Binder design against a Planctomycetaceae adenylate cyclase

The target is adenylate cyclase from a Planctomycetaceae bacterium, possibly just one domain of it.

Target sequence: MHLTAEQLKRLGAGIRRFKNTQIHTIDLSRANCVVDDSLVQQLQSHTTLVELNLSNSHITNQAIHHLILFTRLTSLNLANTAVDDECVDALLTMQQLKLLVLSNTEIATTTIEEIRPRMINTRIVYLR

Starting minibinder: MKKFNFSEEEKDKFALLIWERTKSLMEKNGLLGEDGKLSELEEKVLEFFQKFQSSEPKVSESSFKSEEELKKKAKEFLEEVGLSSLFDELFN

Every structure and every effect on binding described here is a computed prediction, and none has been measured in a laboratory.

1. Q: If I may ask, does M26L+E42D+Q53F loosen the binder's hold on the target? A: Yes, the predicted hold is far weaker, so the starting sequence remains the working design. In its helices, Met26 packs against the target's Arg16, Glu42 hydrogen-bonds to the target's His24, and Gln53 to the backbone of the target's Thr122. Phenylalanine's side chain cannot make that last bond, but the variant has no reliable placement, and no single change can be blamed.

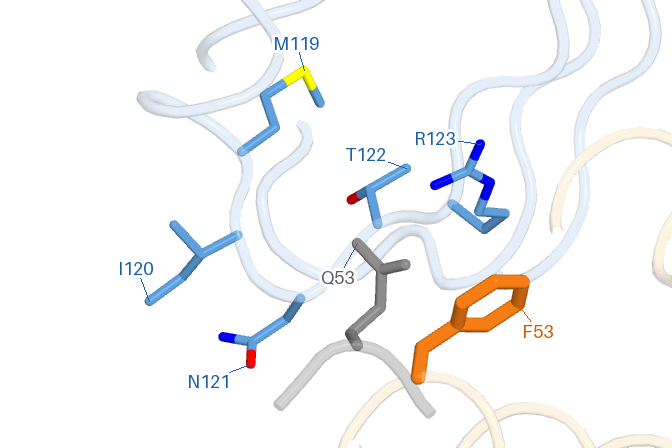
Q53F near the target's Asn121, Thr122 and Arg123, with the old side chain gray, the new one orange and target residues blue. Throughout, dashed lines are the polar contacts of just the one model drawn; the text goes by what most predictions agree on, which may be fewer bonds.

2. Q: Should E9D+A15R be avoided? A: Yes, predicted binding drops sharply, and the pair is discarded. In the binder's first helix, Glu9 only grazes the target's Leu127, while Ala15 lies against the target's Arg123. The model cannot place the variant with confidence, perhaps because a long, positive arginine crowds and repels that target arginine.

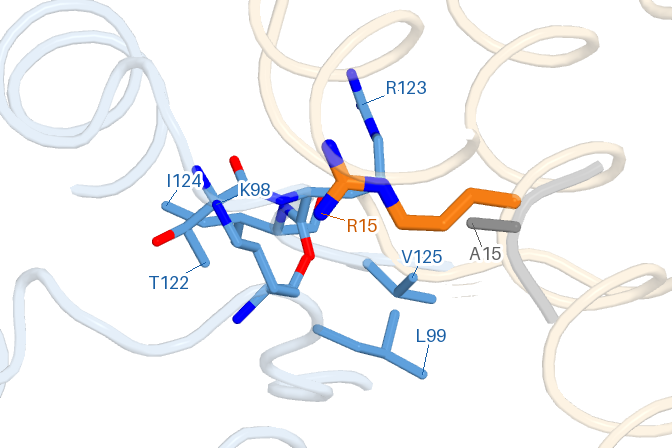
A15R laid onto the earlier design's pose, near the target's Leu99, Arg123 and Val125.

3. Q: What happens to binding when the binder carries K23E+L31E? A: It probably improves, and this variant becomes the working design. On the first helix, Lys23 forms a salt bridge with the target's Asp27; Glu23 instead rests against the target's similarly charged Glu51. In the loop, Leu31 brushes the target's Arg16, whereas Glu31 makes no lasting contact. These contacts do not explain the gain.

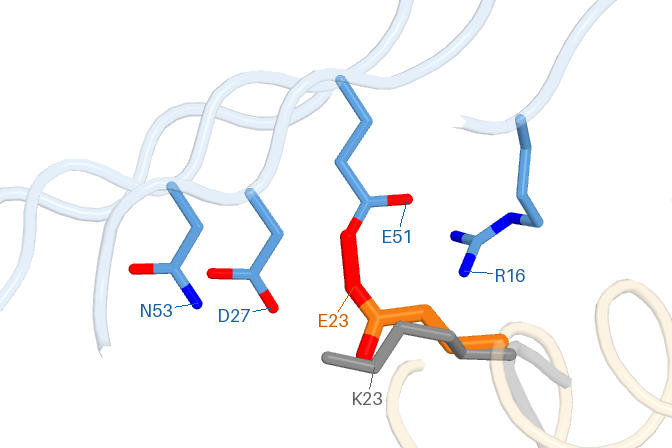
K23E with the target's Arg16, Asp27 and Glu51.

4. Q: How would binding shift if the binder took on E27A+G33D+F52Y? A: It would likely weaken greatly, so the working design stands. The binder's helical Glu27 and Phe52 hardly reach the target, but Gly33 in the loop makes a backbone-to-backbone hydrogen bond with the target's Lys19. Aspartate might disturb that loop, though with three changes and no trustworthy pose this is a guess.

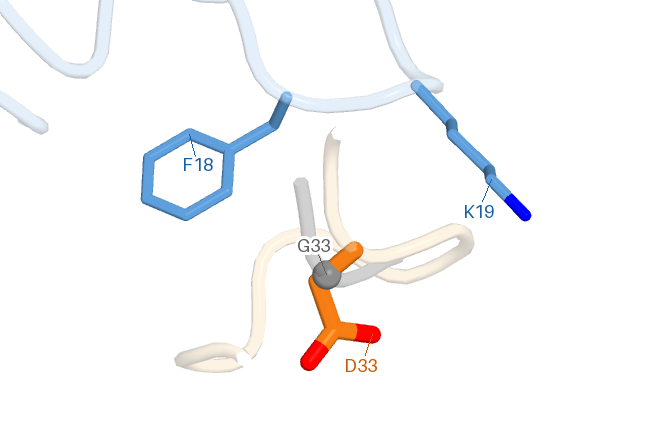
G33D beside the target's Phe18 and Lys19.

5. Q: Does L17Y+L32I+G33Y reduce how well the binder holds on? A: No, the modelled hold becomes firmer, and all three changes join the working design. The binder's Tyr33 keeps glycine's backbone bond to the target's Lys19 and adds one to Arg17. It also packs against the target's Arg16, Phe18 and His24, and hydrogen-bonds to Arg16. Leu32 covers that patch beforehand; Ile32 rests on the target's Lys19 instead. Position 17, in the first helix, has no stable contact either way. Elsewhere, the binder's Glu23 gains a salt bridge with the target's Arg16, while its Trp19 loses hydrogen bonds to the target's Glu51 and Ser75. The rearranged loop plausibly drives the gain, but no change is tested alone.

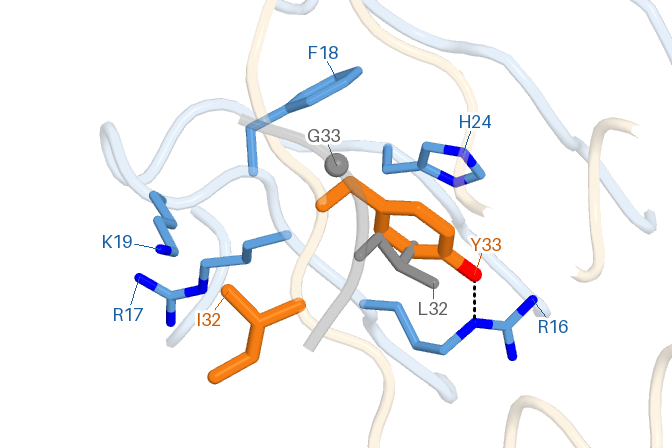
G33Y+L32I with the target's Arg16, Arg17, Phe18, Lys19 and His24.

6. Q: Is F49W+Q53H something to avoid? A: Yes, computed binding falls steeply, and neither change is kept. On the binder's second helix, Trp49 meets the target's Leu99 and Arg123 just as Phe49 does. His53 trades glutamine's hydrogen bonds to the target's Arg123 and the backbone of Ile120 and Thr122 for one to the Asn121 backbone. The binder's Trp19 also leaves the target's Glu51 and Ser75. Added bulk, lost bonds or both may be responsible.

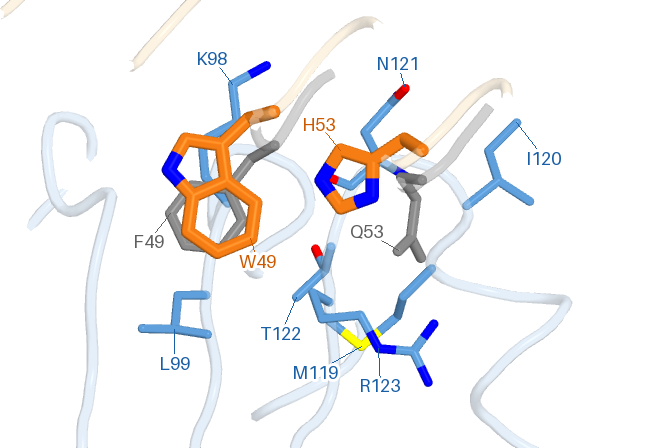
F49W+Q53H with the target's Leu99, Ile120, Asn121, Thr122 and Arg123.

7. Q: What becomes of binding when the binder carries M26Y? A: It probably deteriorates a great deal, so methionine stays. In the first helix, Met26 now only skims the target's Arg16 and Glu51, while Tyr26 packs against that arginine. Closer contact does not account for the loss; possibly a rigid ring fits this spot less well than a flexible chain.

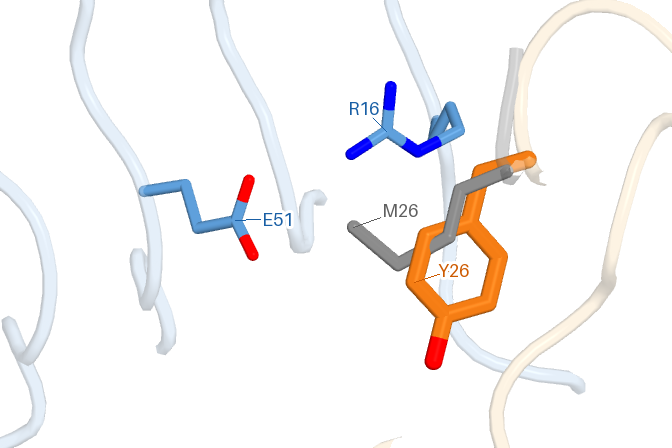
M26Y with the target's Arg16 and Glu51.

8. Q: How would binding shift with A15S+Y33N? A: It would likely be much weaker, and the pair is dropped. The binder's Ser15 touches the target's Arg123 as alanine does. In the loop, Asn33 still hydrogen-bonds to the target's Arg16, but no longer packs against it or bonds to the Arg17 backbone. The binder's Glu23 loses its salt bridge to that same Arg16. A small amide may be unable to replace tyrosine's broad ring, although the serine could contribute.

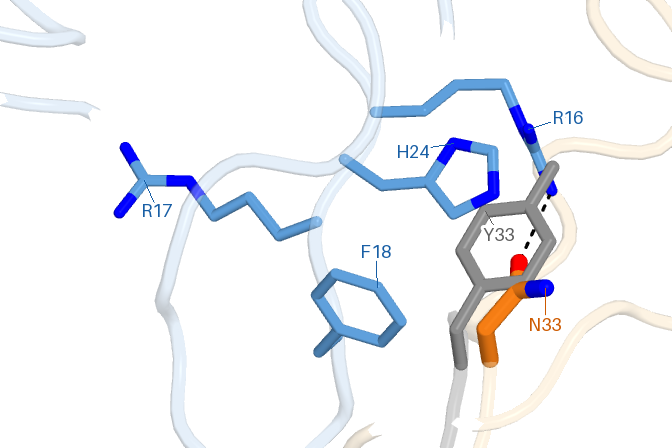
Y33N with the target's Arg16, Arg17, Phe18 and His24.

9. Q: May I ask whether K11R+W19R+E34F reduces the binder's hold? A: Yes, the expected hold is greatly reduced, and the working design is unchanged. In the first helix, Lys11 lies along the target's Arg123, and Trp19 covers the target's Glu51, Ser75 and Leu99. In the loop, Glu34 forms a salt bridge with the target's Lys19. Losing both a large ring and an acid could explain the result, but there is no dependable pose to check.

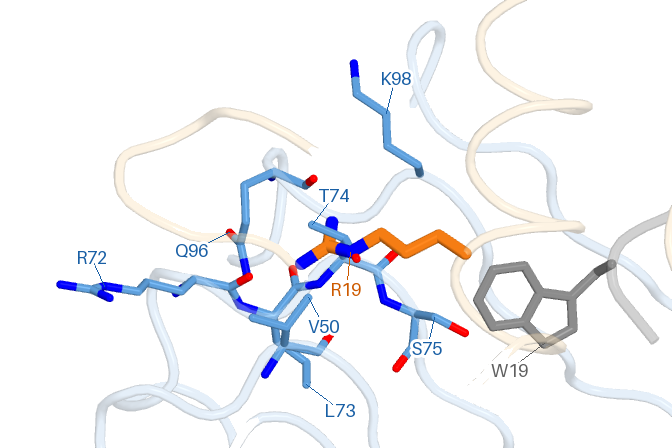
W19R laid onto the earlier design's pose, near the target's Val50, Ser75 and Lys98.

10. Q: Should F52L be avoided? A: No, it boosts predicted binding and enters the working design. On the second helix, both side chains make only glancing contact with the target's Arg123. The gains come elsewhere: the binder's Glu8 packs against the target's Arg116, its Phe49 against the target's Lys98, and its Asp35 bonds to the backbone of the target's Lys19. The smaller leucine may let the binder settle more snugly.

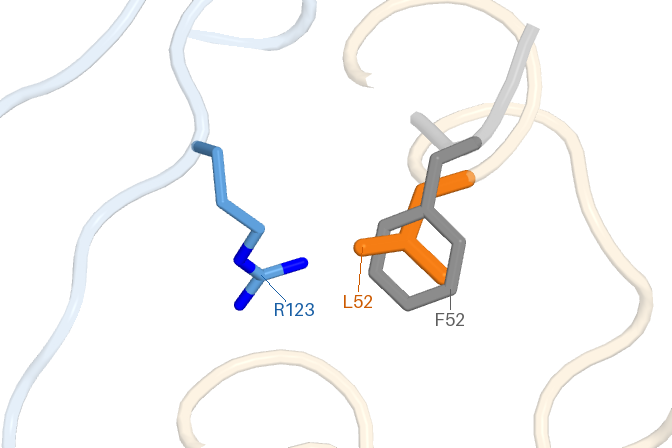
F52L beside the target's Arg123.

11. Q: What happens to binding when the binder carries E9Q? A: It probably stays level, and Glu9 is retained. Acid and amide alike merely brush the target's Leu127 from the first helix, so charge here appears to matter little.

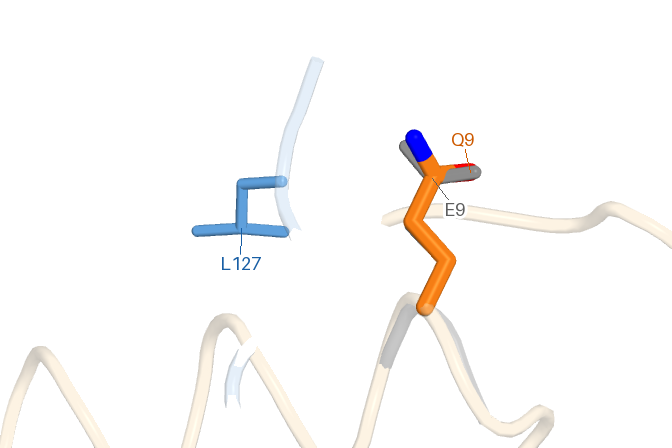
E9Q beside the target's Leu127.

12. Q: How would binding shift if the binder took on K11S? A: It would likely weaken, so lysine stays. The first helix's Lys11 packs against the target's Arg123 despite their shared positive charge, while the short Ser11 scarcely reaches it. The packing of lysine's long chain seems to be worth more than the repulsion costs.

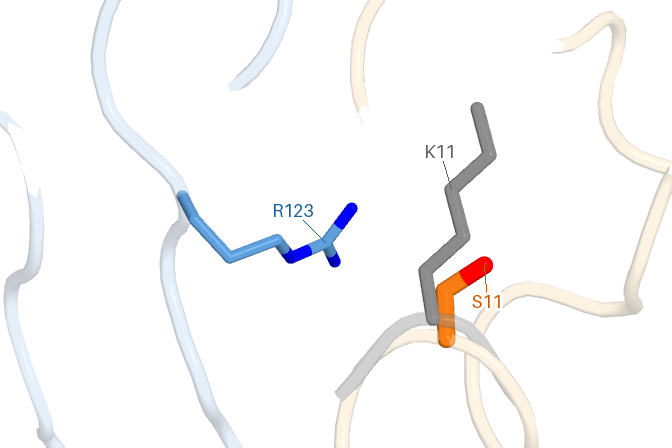
K11S beside the target's Arg123.

13. Q: Does Y33F+E42G loosen the binder's hold? A: Yes, the modelled hold is far looser, and both changes are set aside. In the loop, Phe33 touches the target's Phe18 and Val50, but loses tyrosine's contacts with Arg16 and His24 and its backbone bonds to Arg17 and Lys19. On the second helix, Gly42 gives up glutamate's hydrogen bond to the target's His24. A few contacts appear elsewhere, but the binder's Ile32 and Glu34 stop packing against the target's Lys19. The missing hydroxyl may unseat the loop, or glycine may weaken the helix.

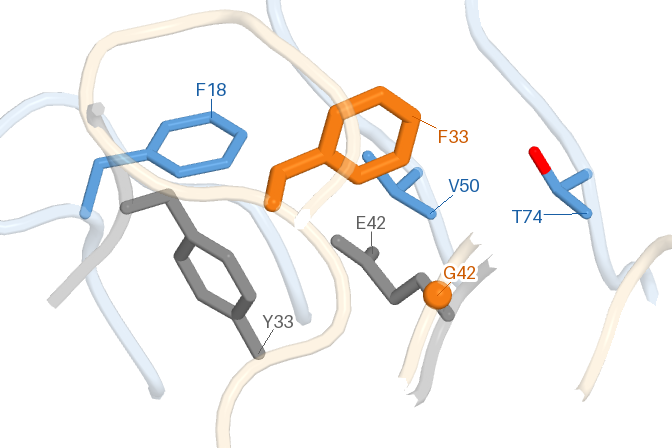
Y33F+E42G, with the old binder laid onto the new pose, near the target's Phe18, Val50 and Thr74.

14. Q: Should a designer steer clear of E8K+W19D+F49L? A: Yes, predicted binding plunges, and the variant is discarded. The binder's Lys8 exchanges salt bridges with the target's Arg116 and Arg123 for one with Glu113. Of tryptophan's partners on the target, Asp19 keeps only Leu99, and Leu49 keeps the target's Lys98 but loses Leu99. Both helices thus shed packing as a charge is reversed, and each change may share the blame.

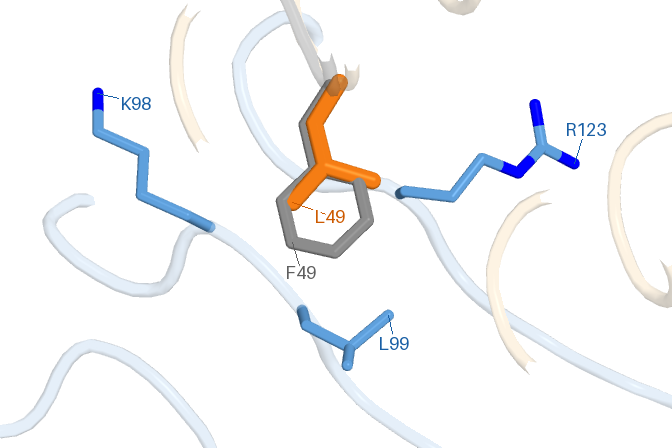
F49L with the target's Lys98, Leu99 and Arg123.

15. Q: What happens to binding with E8D+D12G+L52E? A: It probably deteriorates severely, so nothing is carried forward. In the first helix, Glu8 and Asp12 each form salt bridges with the target's Arg116 and Arg123, and Asp12 also bonds to the backbone of the target's Tyr126. The shorter Asp8 and bare Gly12 keep none of these bonds, and Glu52 on the second helix has no lasting contact. The binder shifts position, suggesting that the original acids help anchor it.

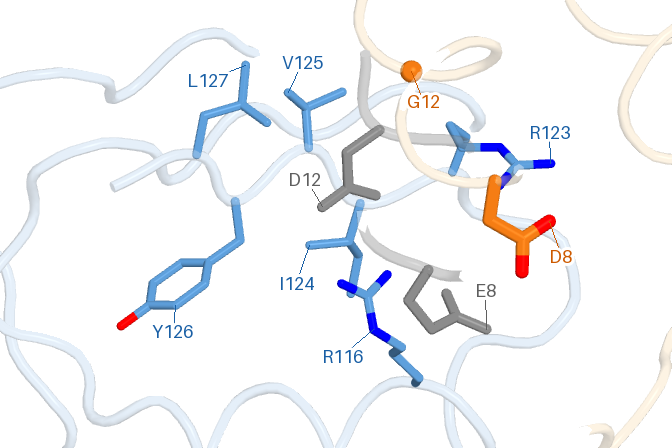
E8D+D12G with the target's Arg116, Arg123, Val125, Tyr126 and Leu127.

16. Q: How would binding shift if the binder took on E27R? A: It would probably not shift, and glutamate is kept. The binder's Glu27 only grazes the target's Arg16, while Arg27 comes near the target's similarly charged Arg30. This first-helix position seems peripheral enough to tolerate either charge.

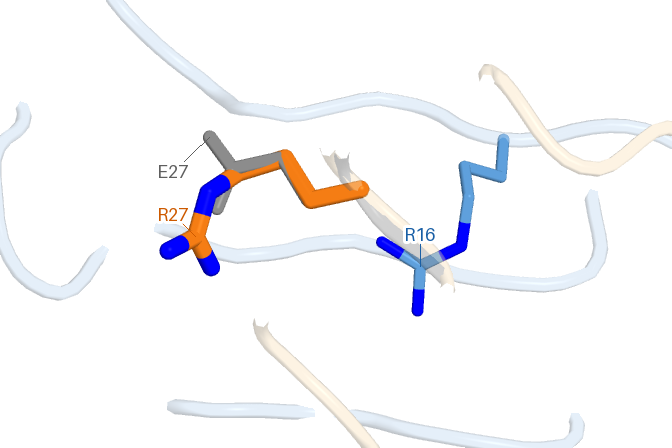
E27R beside the target's Arg16.

17. Q: Might I ask whether E8Y+W19T+M26E reduces the hold on the target? A: Yes, the computed hold is much reduced, and the working design stands. Along the first helix, Tyr8 touches the target's Arg116 but forms no salt bridges, and Thr19 reaches only the target's Leu99. Glu26 gains a salt bridge with the target's Arg16 but sits near its acidic Glu51, and the binder's Glu23 loses its own bridge to that arginine. The new ion pair apparently cannot repay the losses.

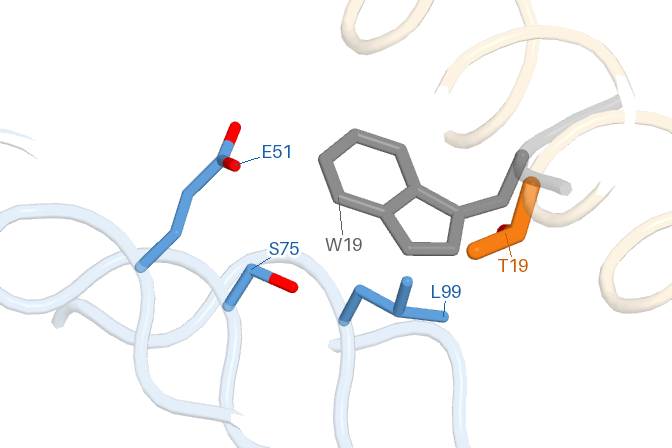
W19T with the target's Glu51, Ser75 and Leu99.

18. Q: Is Y33L+F49M best avoided? A: Yes, expected binding drops heavily, and both rings stay. In the loop, Leu33 keeps contact with the target's Phe18 and the Lys19 backbone, but loses Arg16, Arg17 and His24. On the second helix, Met49 only skims the target's Leu99 and Arg123, whereas phenylalanine packs against Lys98 and Leu99. Hydrophobicity alone seems insufficient at one or both sites.

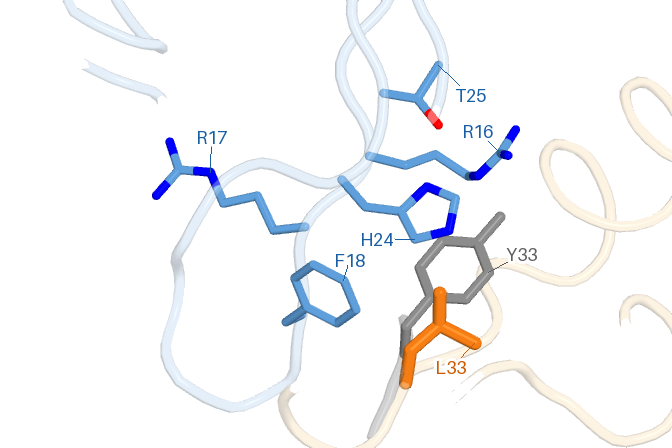
Y33L with the target's Arg16, Arg17, Phe18 and His24.

19. Q: What happens to binding when the binder carries E23D? A: It probably stays level, so Glu23 remains. From the first helix, either acid forms a salt bridge with the target's Arg16 while lying near its Asp27 and Glu51. Side-chain length appears unimportant between these two.

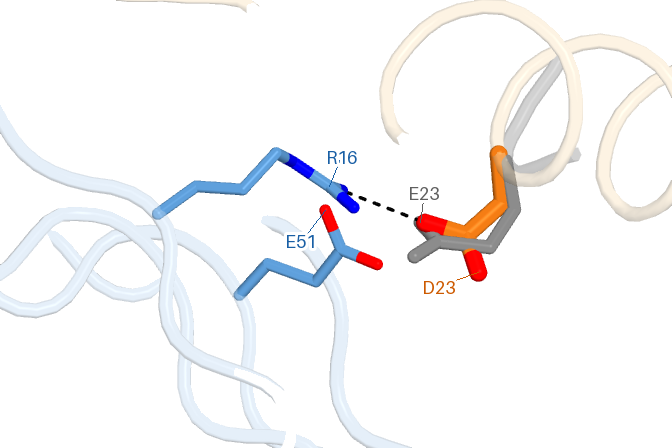
E23D with the target's Arg16 and Glu51.

The best design overall carries L17Y+K23E+L31E+L32I+G33Y+F52L. It is predicted to bind far better than the start, with a confidently modelled interface.

Final sequence: MKKFNFSEEEKDKFALYIWERTESLMEKNGEIYEDGKLSELEEKVLEFFQKLQSSEPKVSESSFKSEEELKKKAKEFLEEVGLSSLFDELFN

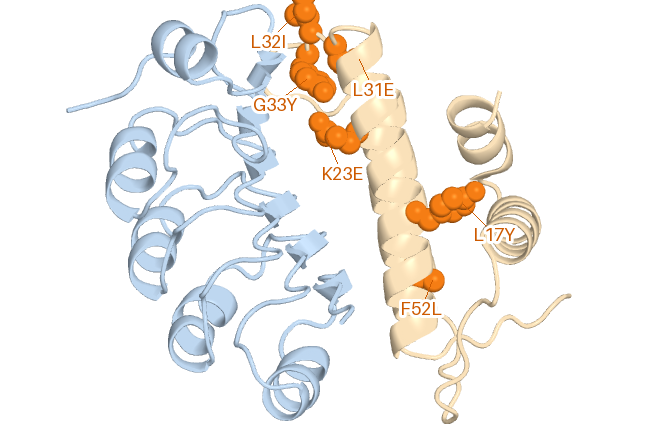
The whole final complex, with the target pale blue, the binder pale orange and the side chains that differ from the start as orange spheres.

What does this target want from a binder? In the first helix, the predictions favor the acids Glu8 and Asp12 facing the target's Arg116 and Arg123, with a long Lys11 and a small Ala15 packed against the latter. They favor the broad ring of Trp19 over the target's Glu51, Ser75 and Leu99, and either acid at binder position 23, with the flexible Met26, beside the target's Arg16.

In the loop, they favor Tyr33, which combines ring packing with hydrogen bonding across the target's Arg16 to Lys19 and His24, flanked by Ile32 and the acidic Glu34 at the target's Lys19. In the second helix, they favor Glu42 bonding to the target's His24, Phe49 on the target's Lys98 and Leu99, leucine over phenylalanine at binder position 52, and Gln53's amide reaching the target's backbone. Binder positions 9 and 27 tolerate the charge changes tried.

The predictions argue against serine at binder position 11 and tyrosine at 26, each tested alone. They also disfavor removing the acids at 8 and 12 or replacing Trp19, Tyr33 or Phe49, though that evidence comes from combined changes and is less certain for any one position.